A nanobody against a TetR family regulator from Paraburkholderia

The surface this nanobody covers is made of one face of a helix, the loop that follows it, and a stretch near the C-terminus of the target, a TetR family transcriptional regulator from Paraburkholderia. Every structure and every outcome described here is computed, and none is measured.

Target sequence: MRRTKEASWETRNQILDAAEHVFLERGVAATTLAQVASSAHVSRGAIYWHFENKSDLFSSMVERIMLPTESFVASIERVCESDPLGRMRAVLIASLRDAACNPRTWRVLNVIFTKCELTDDSGAMLLRCRTAAVELRARLKVALHEAMLKGQLPSALDVEYASTLLQALWAGVLRESLLDSSVIELDRDAERIVETWLDVLRHSHACLTAWHALRQDVAAHLSHA

Starting nanobody: QVQLVESGGGLVQAGGSLRLSCTASGRTSSINLMAWFRQAPGKERDRVSAILWDLPLTWYHDSVKGRFTISRDNAKNTVYLQMNSLKPEDTAVYYCAAVDVRRGNPGNRFDYWGQGTQVTVSS

Here is the predicted structure of the unmutated complex.
């Protein structure tokens, strides 16, 4: 019983490892479960035992890199309860370094950013990526609010804008690094990149809720002149 | 503008309790965050607790966590600070403060402040 469950878990991970490589090589749209089964050296029956379809396989692949991040966040929260901004900084730096240093993370992100086309079946895989983005923004909003309440970030910070901006910057840095690692060296520069993002949130008037009102006041003064 | 009025201060024995109130009046529709500060004689003003107006999120300074509770009544534009297990070191003038999201403050400055209410805890 335990040996059978362990063997089943090992087979599931073999299939996921194969899926990462096949998706990366062929693209998500062109990949079939039969190709993944062949690459994993398992029968078609074995792959369908673990995964209902390509979308299920894709979602499980994405989840496999997301779960370790959630566990890491939980452990930091226990250690850094009194420093919400520092906790967010640590998580962001670790996520960039993981993409640089962890081959599984690198492969999965590369598939998501460069190999997942809008032409996949009915958009189920696009929906999984959008769900992951919503989940990331939700975690960022909580961290931003905690830092704001403590006084580590401006009291009038536009949290909706700031969380969206951070997510976009994180994705953009990762995408550029995947396209050309000589432009952005994530392992070397992760700390500098994250500090740059946090300095924007600390100091930019454009990140404040009142941004549009402040801009209108300036425009009104200039038109008066 | 916005006017903040604190009440509920006074003299109390160590181990006792007080409840502070802060009522906001005027153009309050853009207030998003309220906080309690305290200033003991000869010391700088410290943030004690803070609450978001529209979300159930609060913050407490470590020195008061577990003893003080911040809450709000949005219908009355009022924020409360329930202070339990009071200690002599809690003696200070307590100030209510509010952030107006329309004022464009990039720092940790609060836009409106109350006059303060004295809390004295005797040993």
């Amino acid at each position: 019983m335990r040996r059978t469950k362990e063997a089943s878990w090992e087979t599931r991970n073999q299939i996921l490892d194969a899926a990462e490589h096949v998706f990366l090589e062929r693209g998500v749209a062109a990949t079939t479960l039969a190709q993944v089964a062949s690459s994993a050296h398992v029968s078609r029956g074995a792959i369908y035992w673990h995964f209902e379809n390509k979308s299920d396989l894709f979602s499980s692949m994405v989840e496999r890199i997301m779960l370790p991040t959630e566990s890491f966040v939980a452990s930091i929260e226990r250690v850094c309860e009194s420093d919400p901004l520092g906790r967010m900084r640590a998580v962001l730096i670790a996520s960039l370094r993981d993409a640089a240093c962890n081959p599984r993370t690198w492969r999965v992100l590369n598939v998501i950013f460069t190999k997942c086309e809008l032409t996949d079946d009915s958009g189920a895989m696009l929906l999984r990526c959008r769900t992951a983005a919503v989940e990331l923004r939700a975690r960022l909003k909580v961290a931003l609010h905690e830092a704001m309440l403590k006084g580590q970030l401006p009291s009038a910070l536009d949290v909706e804008y700031a969380s969206t901006l951070l997510q976009a910057l994180w994705a953009g840095v990762l995408r550029e690094s995947l396209l050309d690692s000589s432009v952005i060296e994530l392992d070397r520069d992760a700390e500098r990149i994250v500090e740059t993002w946090l300095d924007v949130l600390r100091h930019s008037h454009a990140c404040l809720t009142a941004w549009h009102a402040l801009r209108q006041d300036v425009a009104a003064h200039l038109s008066h002149a | 503008q916005v006017q903040l009025v604190e009440s509920g201060g006074g003299l109390v024995q160590a181990g006792g309790s007080l409840r502070l109130s802060c009522t906001a009046s005027g153009r309050t529709s853009s207030i998003n965050l309220m906080a309690w500060f305290r200033q003991a004689p000869g010391k700088e003003r410290d943030r004690v607790s803070a609450i978001l107006w529209d979300l159930p999120l609060t913050w407490y300074h470590d020195s008061v966590k577990g003893r003080f509770t911040i809450s709000r009544d949005n219908a009355k534009n009022t924020v409360y600070l329930q202070m339990n297990s009071l200690k002599p070191e809690d003696t200070a003038v307590y100030y209510c403060a509010a952030v107006d999201v329309r004022r464009g403050n990039p720092g940790n400055r609060f836009d409106y402040w109350g006059q303060g209410t004295q809390v004295t805890v005797s040993s």

Numbering runs sequentially along each chain, with no antibody scheme applied. In the starting model, the binder's CDR2 and nearby residues cover target His145, Leu149 and Lys150 on the helix. CDR3 meets target Gly151, Ser155 and Ala156 in the loop and reaches His205, Leu208 and Thr209. Each candidate carries changes to the binder and is compared with the baseline, the best design up to that point.

Think of p.Leu52Phe as a predicted upgrade to binding. Leucine at this CDR2 position lies against target His145 and Leu149, and phenylalanine keeps both while also reaching Met148. The broader ring probably covers more of this largely nonpolar helix face. Phe52 enters the baseline.

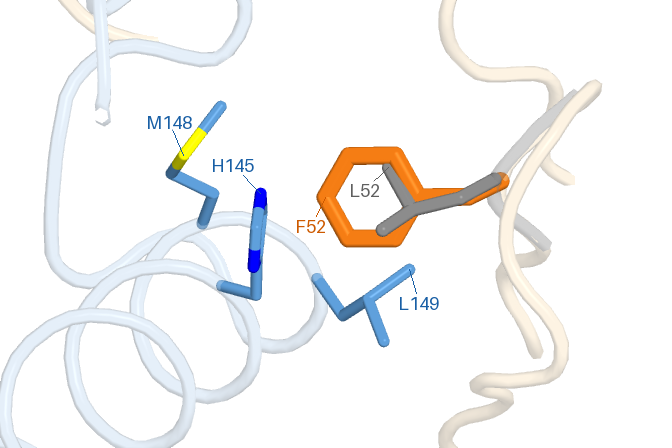
p.Leu52Phe beside target His145, Met148 and Leu149, with the old side chain in gray, the new one in orange and target residues in blue. Only one of the repeated predictions is pictured each time, with dashes for its possible hydrogen bonds; a bond that most other predictions lack is treated as absent in the text.

For the p.Leu33Asp variant, the predicted strength of binding shrinks sharply. Leu33, in CDR1, rests on target Leu149, whereas the aspartate variant cannot be placed reliably on the target. Burying a charge beside a hydrocarbon side chain is a likely cost. Leu33 stays.

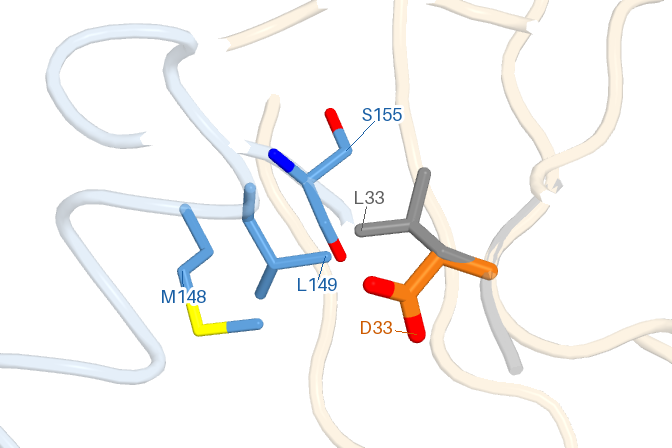
p.Leu33Asp laid onto the earlier design's pose, near target Met148, Leu149 and Ser155.

With p.Asn108Thr, computed binding shows a gain over the baseline. Asn108, in CDR3, touches target Gly151 and hydrogen-bonds to its backbone. Threonine keeps the touch, and the hydrogen bond now runs from its own backbone to target Ser155. Binder Val101 loses a backbone bond with target Ala210, and binder Pro106 leaves Leu208, so a better seat on the Ser155 loop may outweigh these outer contacts. Thr108 is carried forward.

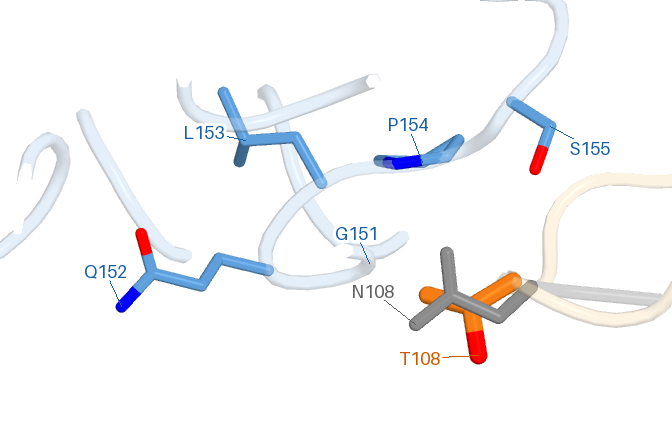
p.Asn108Thr along the target loop from Gly151 to Ser155.

Think of p.Leu57Met + p.Thr58Ser, both in CDR2, as an expected upgrade to binding. Leu57 meets only target His145, while the longer, flexible methionine extends to Glu146 and Leu149 as well. Residue 58 just grazes Leu149 either way. The wider coverage is a plausible explanation, though neither change is tested alone. Both join the baseline.

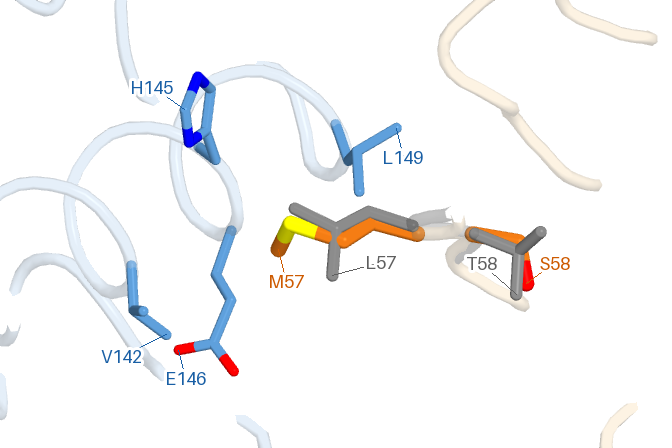
p.Leu57Met + p.Thr58Ser with target Val142, His145, Glu146 and Leu149.

For the p.Asn32Trp variant, modelled binding weakens. Both residues at this CDR1 position hydrogen-bond to the backbone of target Ser155, and tryptophan adds contact with Met148. Binder Val101, however, comes away from target Ala156, suggesting that the bulky ring disturbs the fit of CDR3. Asn32 stays.

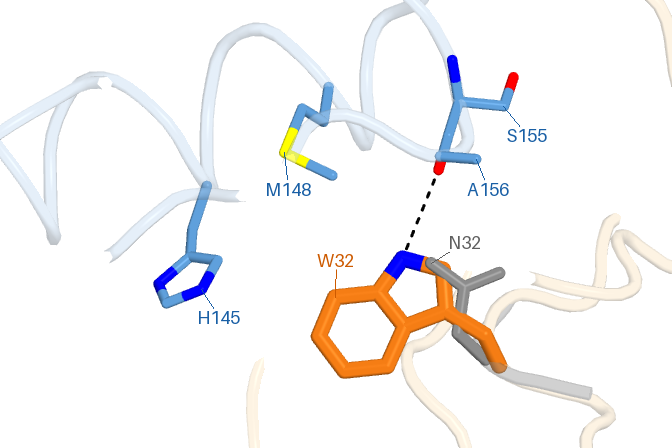
p.Asn32Trp with target His145, Met148, Ser155 and Ala156.

With p.Phe52Tyr, the prediction is a loss relative to the baseline. Tyrosine keeps the ring contacts with target His145, Met148 and Leu149 and adds hydrogen bonds to His145 and its backbone. Meanwhile binder Asn32 loses its bond to target Ser155, Leu33 shifts from Ser155 to Leu149, and Val101 leaves Ala156. Accommodating the hydroxyl seems to loosen the hold on the loop. Phe52 stays.

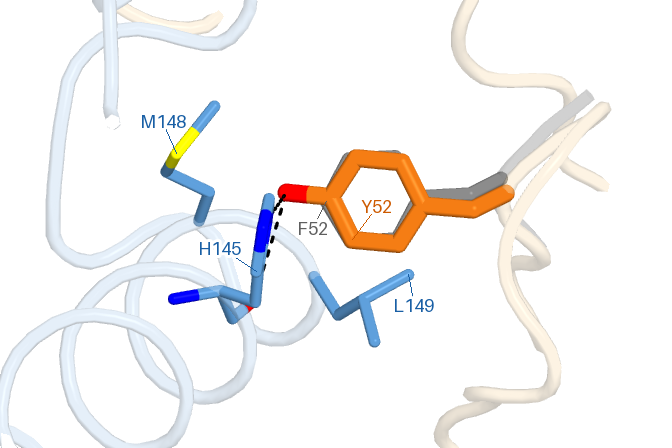
p.Phe52Tyr with target His145, Met148 and Leu149.

Think of p.Ile51Ala as a neutral change for predicted binding. This CDR2 residue only skims target Leu149 before and after, so trimming it probably removes little from the interface. The baseline keeps Ile51.

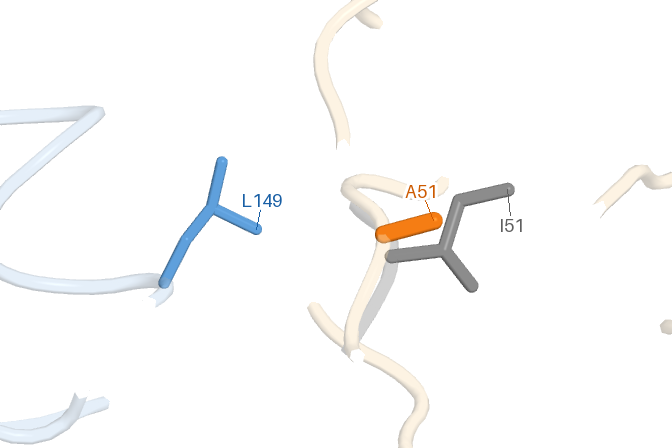
p.Ile51Ala near target Leu149.

For the p.Pro106Asn variant, the computed strength of binding holds about steady. Pro106, in CDR3, sits against target His205. Asparagine keeps that contact, adds Leu208 and hydrogen-bonds to the backbone of His203. Binder Leu33 gains contact with target Leu149, but Thr108 loses its bond to Ser155, and these effects may cancel. Pro106 stays.

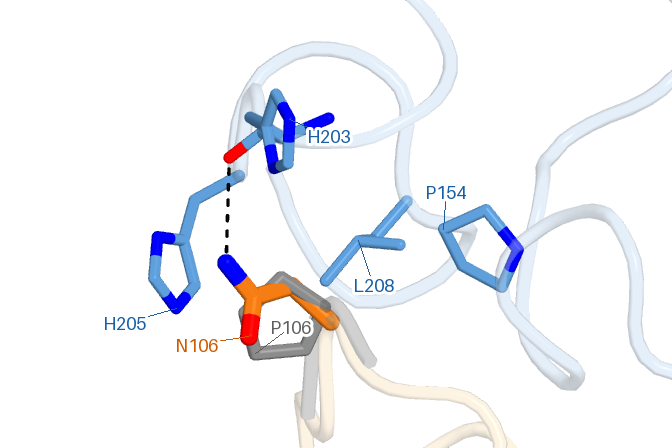
p.Pro106Asn with target Pro154, His203, His205 and Leu208.

With p.Phe52Ala + p.Ser58Thr, predicted binding falls far below the baseline, and no dependable complex emerges. Alanine lacks the ring that covers target His145, Met148 and Leu149. Residue 58 is marginal and was threonine in earlier baselines, so the missing ring is the likelier cause, although the pair does not isolate it. Neither change is kept.

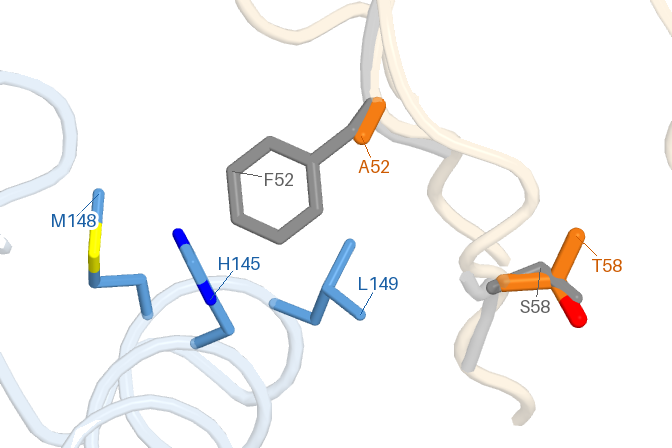
p.Phe52Ala + p.Ser58Thr laid onto the earlier design's pose, with target His145, Met148 and Leu149.

Think of p.Pro106Glu + p.Thr108Gly as a large predicted downgrade to binding. Pro106 meets target His205 and Thr108 holds Gly151 and Ser155, but neither replacement keeps a stable contact. Binder Gly107 also loses its backbone bond with Ser155, while Leu33 moves toward Leu149 and Val101 trades Ala156 for Ala210. Losing proline and gaining glycine may leave CDR3 too flexible, though the separate effects are unknown. The pair is dropped.

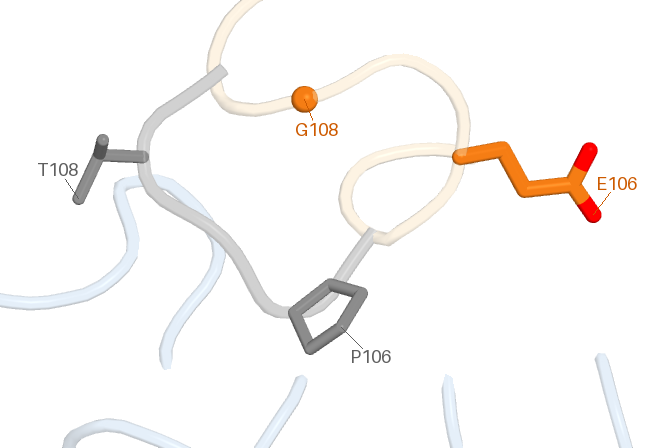
p.Pro106Glu + p.Thr108Gly, with the old binder laid onto the new pose and no target residue close enough to be drawn.

For the p.Leu55Ile + p.Arg102His variant, the expected strength of binding is little changed. Isoleucine in CDR2 leans on target His145 as leucine does, and residue 102 in CDR3 only brushes Ala210 in either form. The baseline remains as it is.

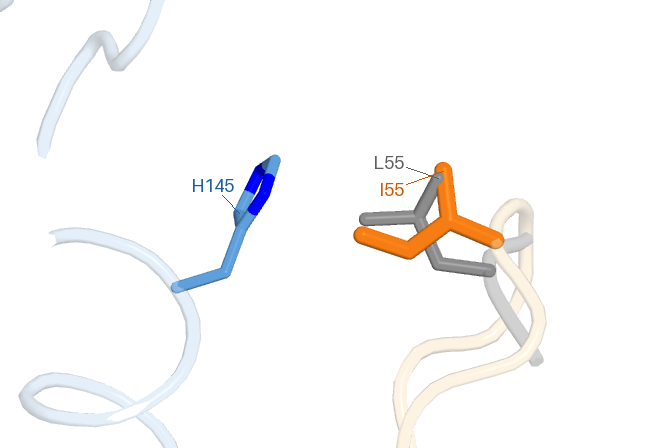
The p.Leu55Ile change of this pair beside target His145.

With p.Phe52Leu + p.Phe110Tyr, the computed result is a heavy loss, and the binder's placement becomes uncertain. The pair removes the ring from target His145, Met148 and Leu149 and adds a hydroxyl to a CDR3 residue that hardly reaches Ser155. The starting design does dock with Leu52, so that reversion alone may not explain so large a fall. Both phenylalanines stay.

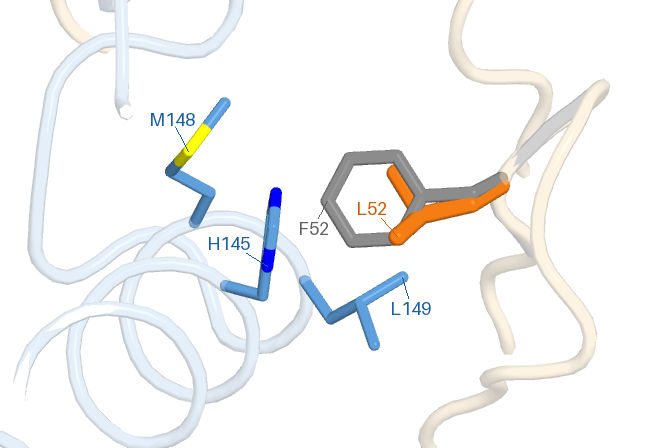
The p.Phe52Leu change of this pair laid onto the earlier design's pose, with target His145, Met148 and Leu149.

Think of p.Ser58Asn as neutral for modelled binding. Like serine and threonine, asparagine makes only glancing contact with target Leu149, consistent with a position that contributes little. Ser58 stays.

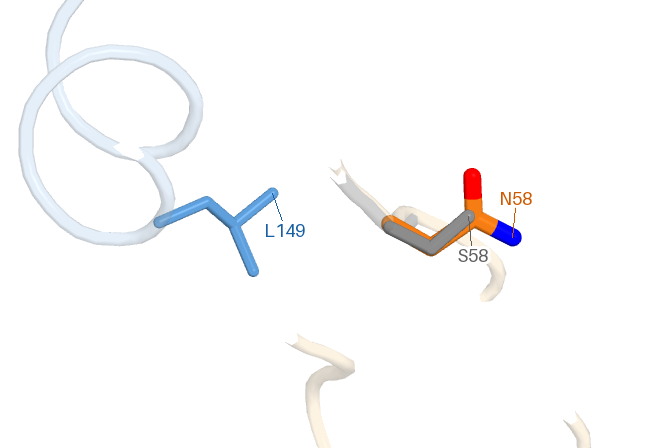
p.Ser58Asn near target Leu149.

For p.Leu55Ile on its own, the predicted strength of binding persists at about the same level. Either isomer supplies a nonpolar surface for target His145, and the branching appears unimportant. Together with the earlier pair, this suggests that p.Arg102His is also roughly neutral. Leu55 stays.

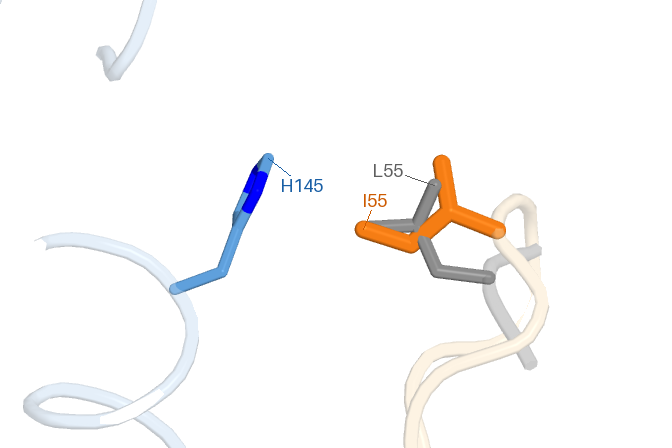
p.Leu55Ile beside target His145.

With p.Leu33Glu, predicted binding suffers a large loss relative to the baseline. Leu33 by now rests on target Ser155. Glutamate hydrogen-bonds to that serine and touches Leu149, but binder Gly107 and Thr108 both lose their backbone bonds to Ser155. As with aspartate, a charge seems ill suited to this spot, and here it may compete with CDR3 for the serine. Leu33 stays.

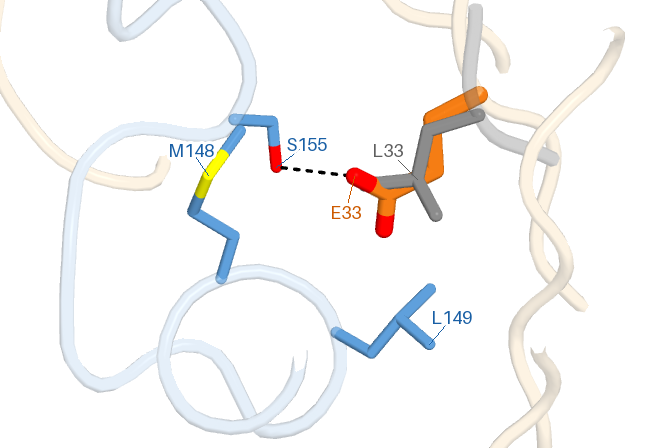
p.Leu33Glu with target Met148, Leu149 and Ser155.

Think of p.Gly107Leu as a severe downgrade to computed binding. Gly107, in CDR3, forms a backbone-to-backbone hydrogen bond with target Ser155, whereas leucine merely grazes Pro154, Ser155 and His203. Binder Thr108 and Leu33 also let go of Ser155, and new contacts of Leu33 with Leu149 and Val101 with Ala210 do not compensate. The close approach probably requires glycine's small size or backbone freedom. Gly107 stays.

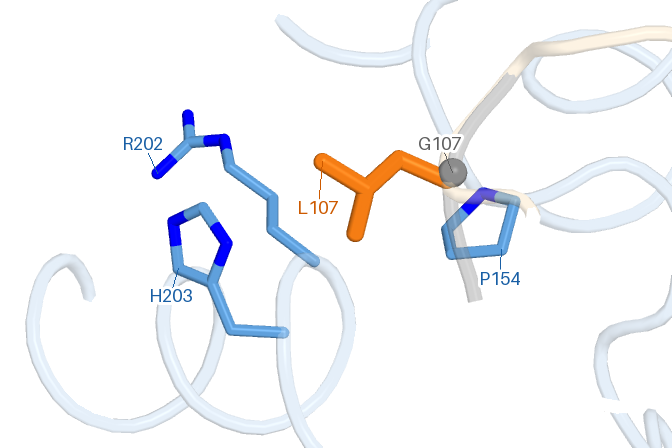
p.Gly107Leu with target Pro154, Arg202 and His203.

For the p.Leu33Asn + p.Ala50Trp variant, the predicted strength of binding drops steeply, with no trustworthy docked arrangement. In the baseline, Leu33 contacts target Ser155 and Ala50, in CDR2, sits against Leu149. A polar group at the first site or crowding at the second could each be responsible. Neither change is kept.

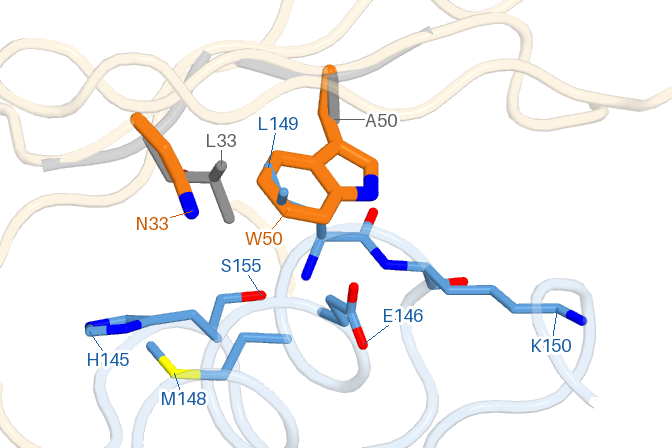
p.Leu33Asn + p.Ala50Trp laid onto the earlier design's pose, with target His145, Met148, Leu149 and Ser155 among the residues drawn.

The best design overall carries p.Leu52Phe + p.Leu57Met + p.Thr58Ser + p.Asn108Thr. It is predicted to bind far better than the start, with moderate confidence in the modelled interface.

Final nanobody: QVQLVESGGGLVQAGGSLRLSCTASGRTSSINLMAWFRQAPGKERDRVSAIFWDLPMSWYHDSVKGRFTISRDNAKNTVYLQMNSLKPEDTAVYYCAAVDVRRGNPGTRFDYWGQGTQVTVSS

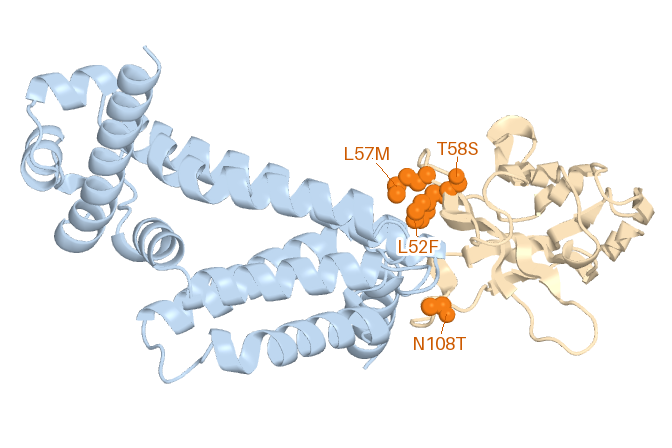
The final complex, with the target in pale blue, the binder in pale orange and side chains that differ from the start as orange spheres.

On the target helix, the predictions favor broad nonpolar cover of His145, Met148 and Leu149. Binder position 52 does best with phenylalanine, and Met57, adopted together with Ser58, extends the cover. Ala50 and Trp59 flank target Leu149, and framework Arg47 bonds to its backbone, though none of these is varied alone. Position 55 accepts leucine or isoleucine, and the peripheral positions 51, 58 and 102 tolerate the replacements tried.

On the target loop, the predictions favor a close hydrogen-bonded fit around Ser155, made by binder Asn32, Gly107 and Thr108, with nonpolar Leu33 alongside and Val101 against target Ala156. They disfavor acidic residues at 33, tryptophan at 32, a hydroxyl on the ring at 52 and bulk at 107. In these models, an added hydrogen bond or contact brings no net gain when it costs the binder part of its hold on Ser155 and Ala156.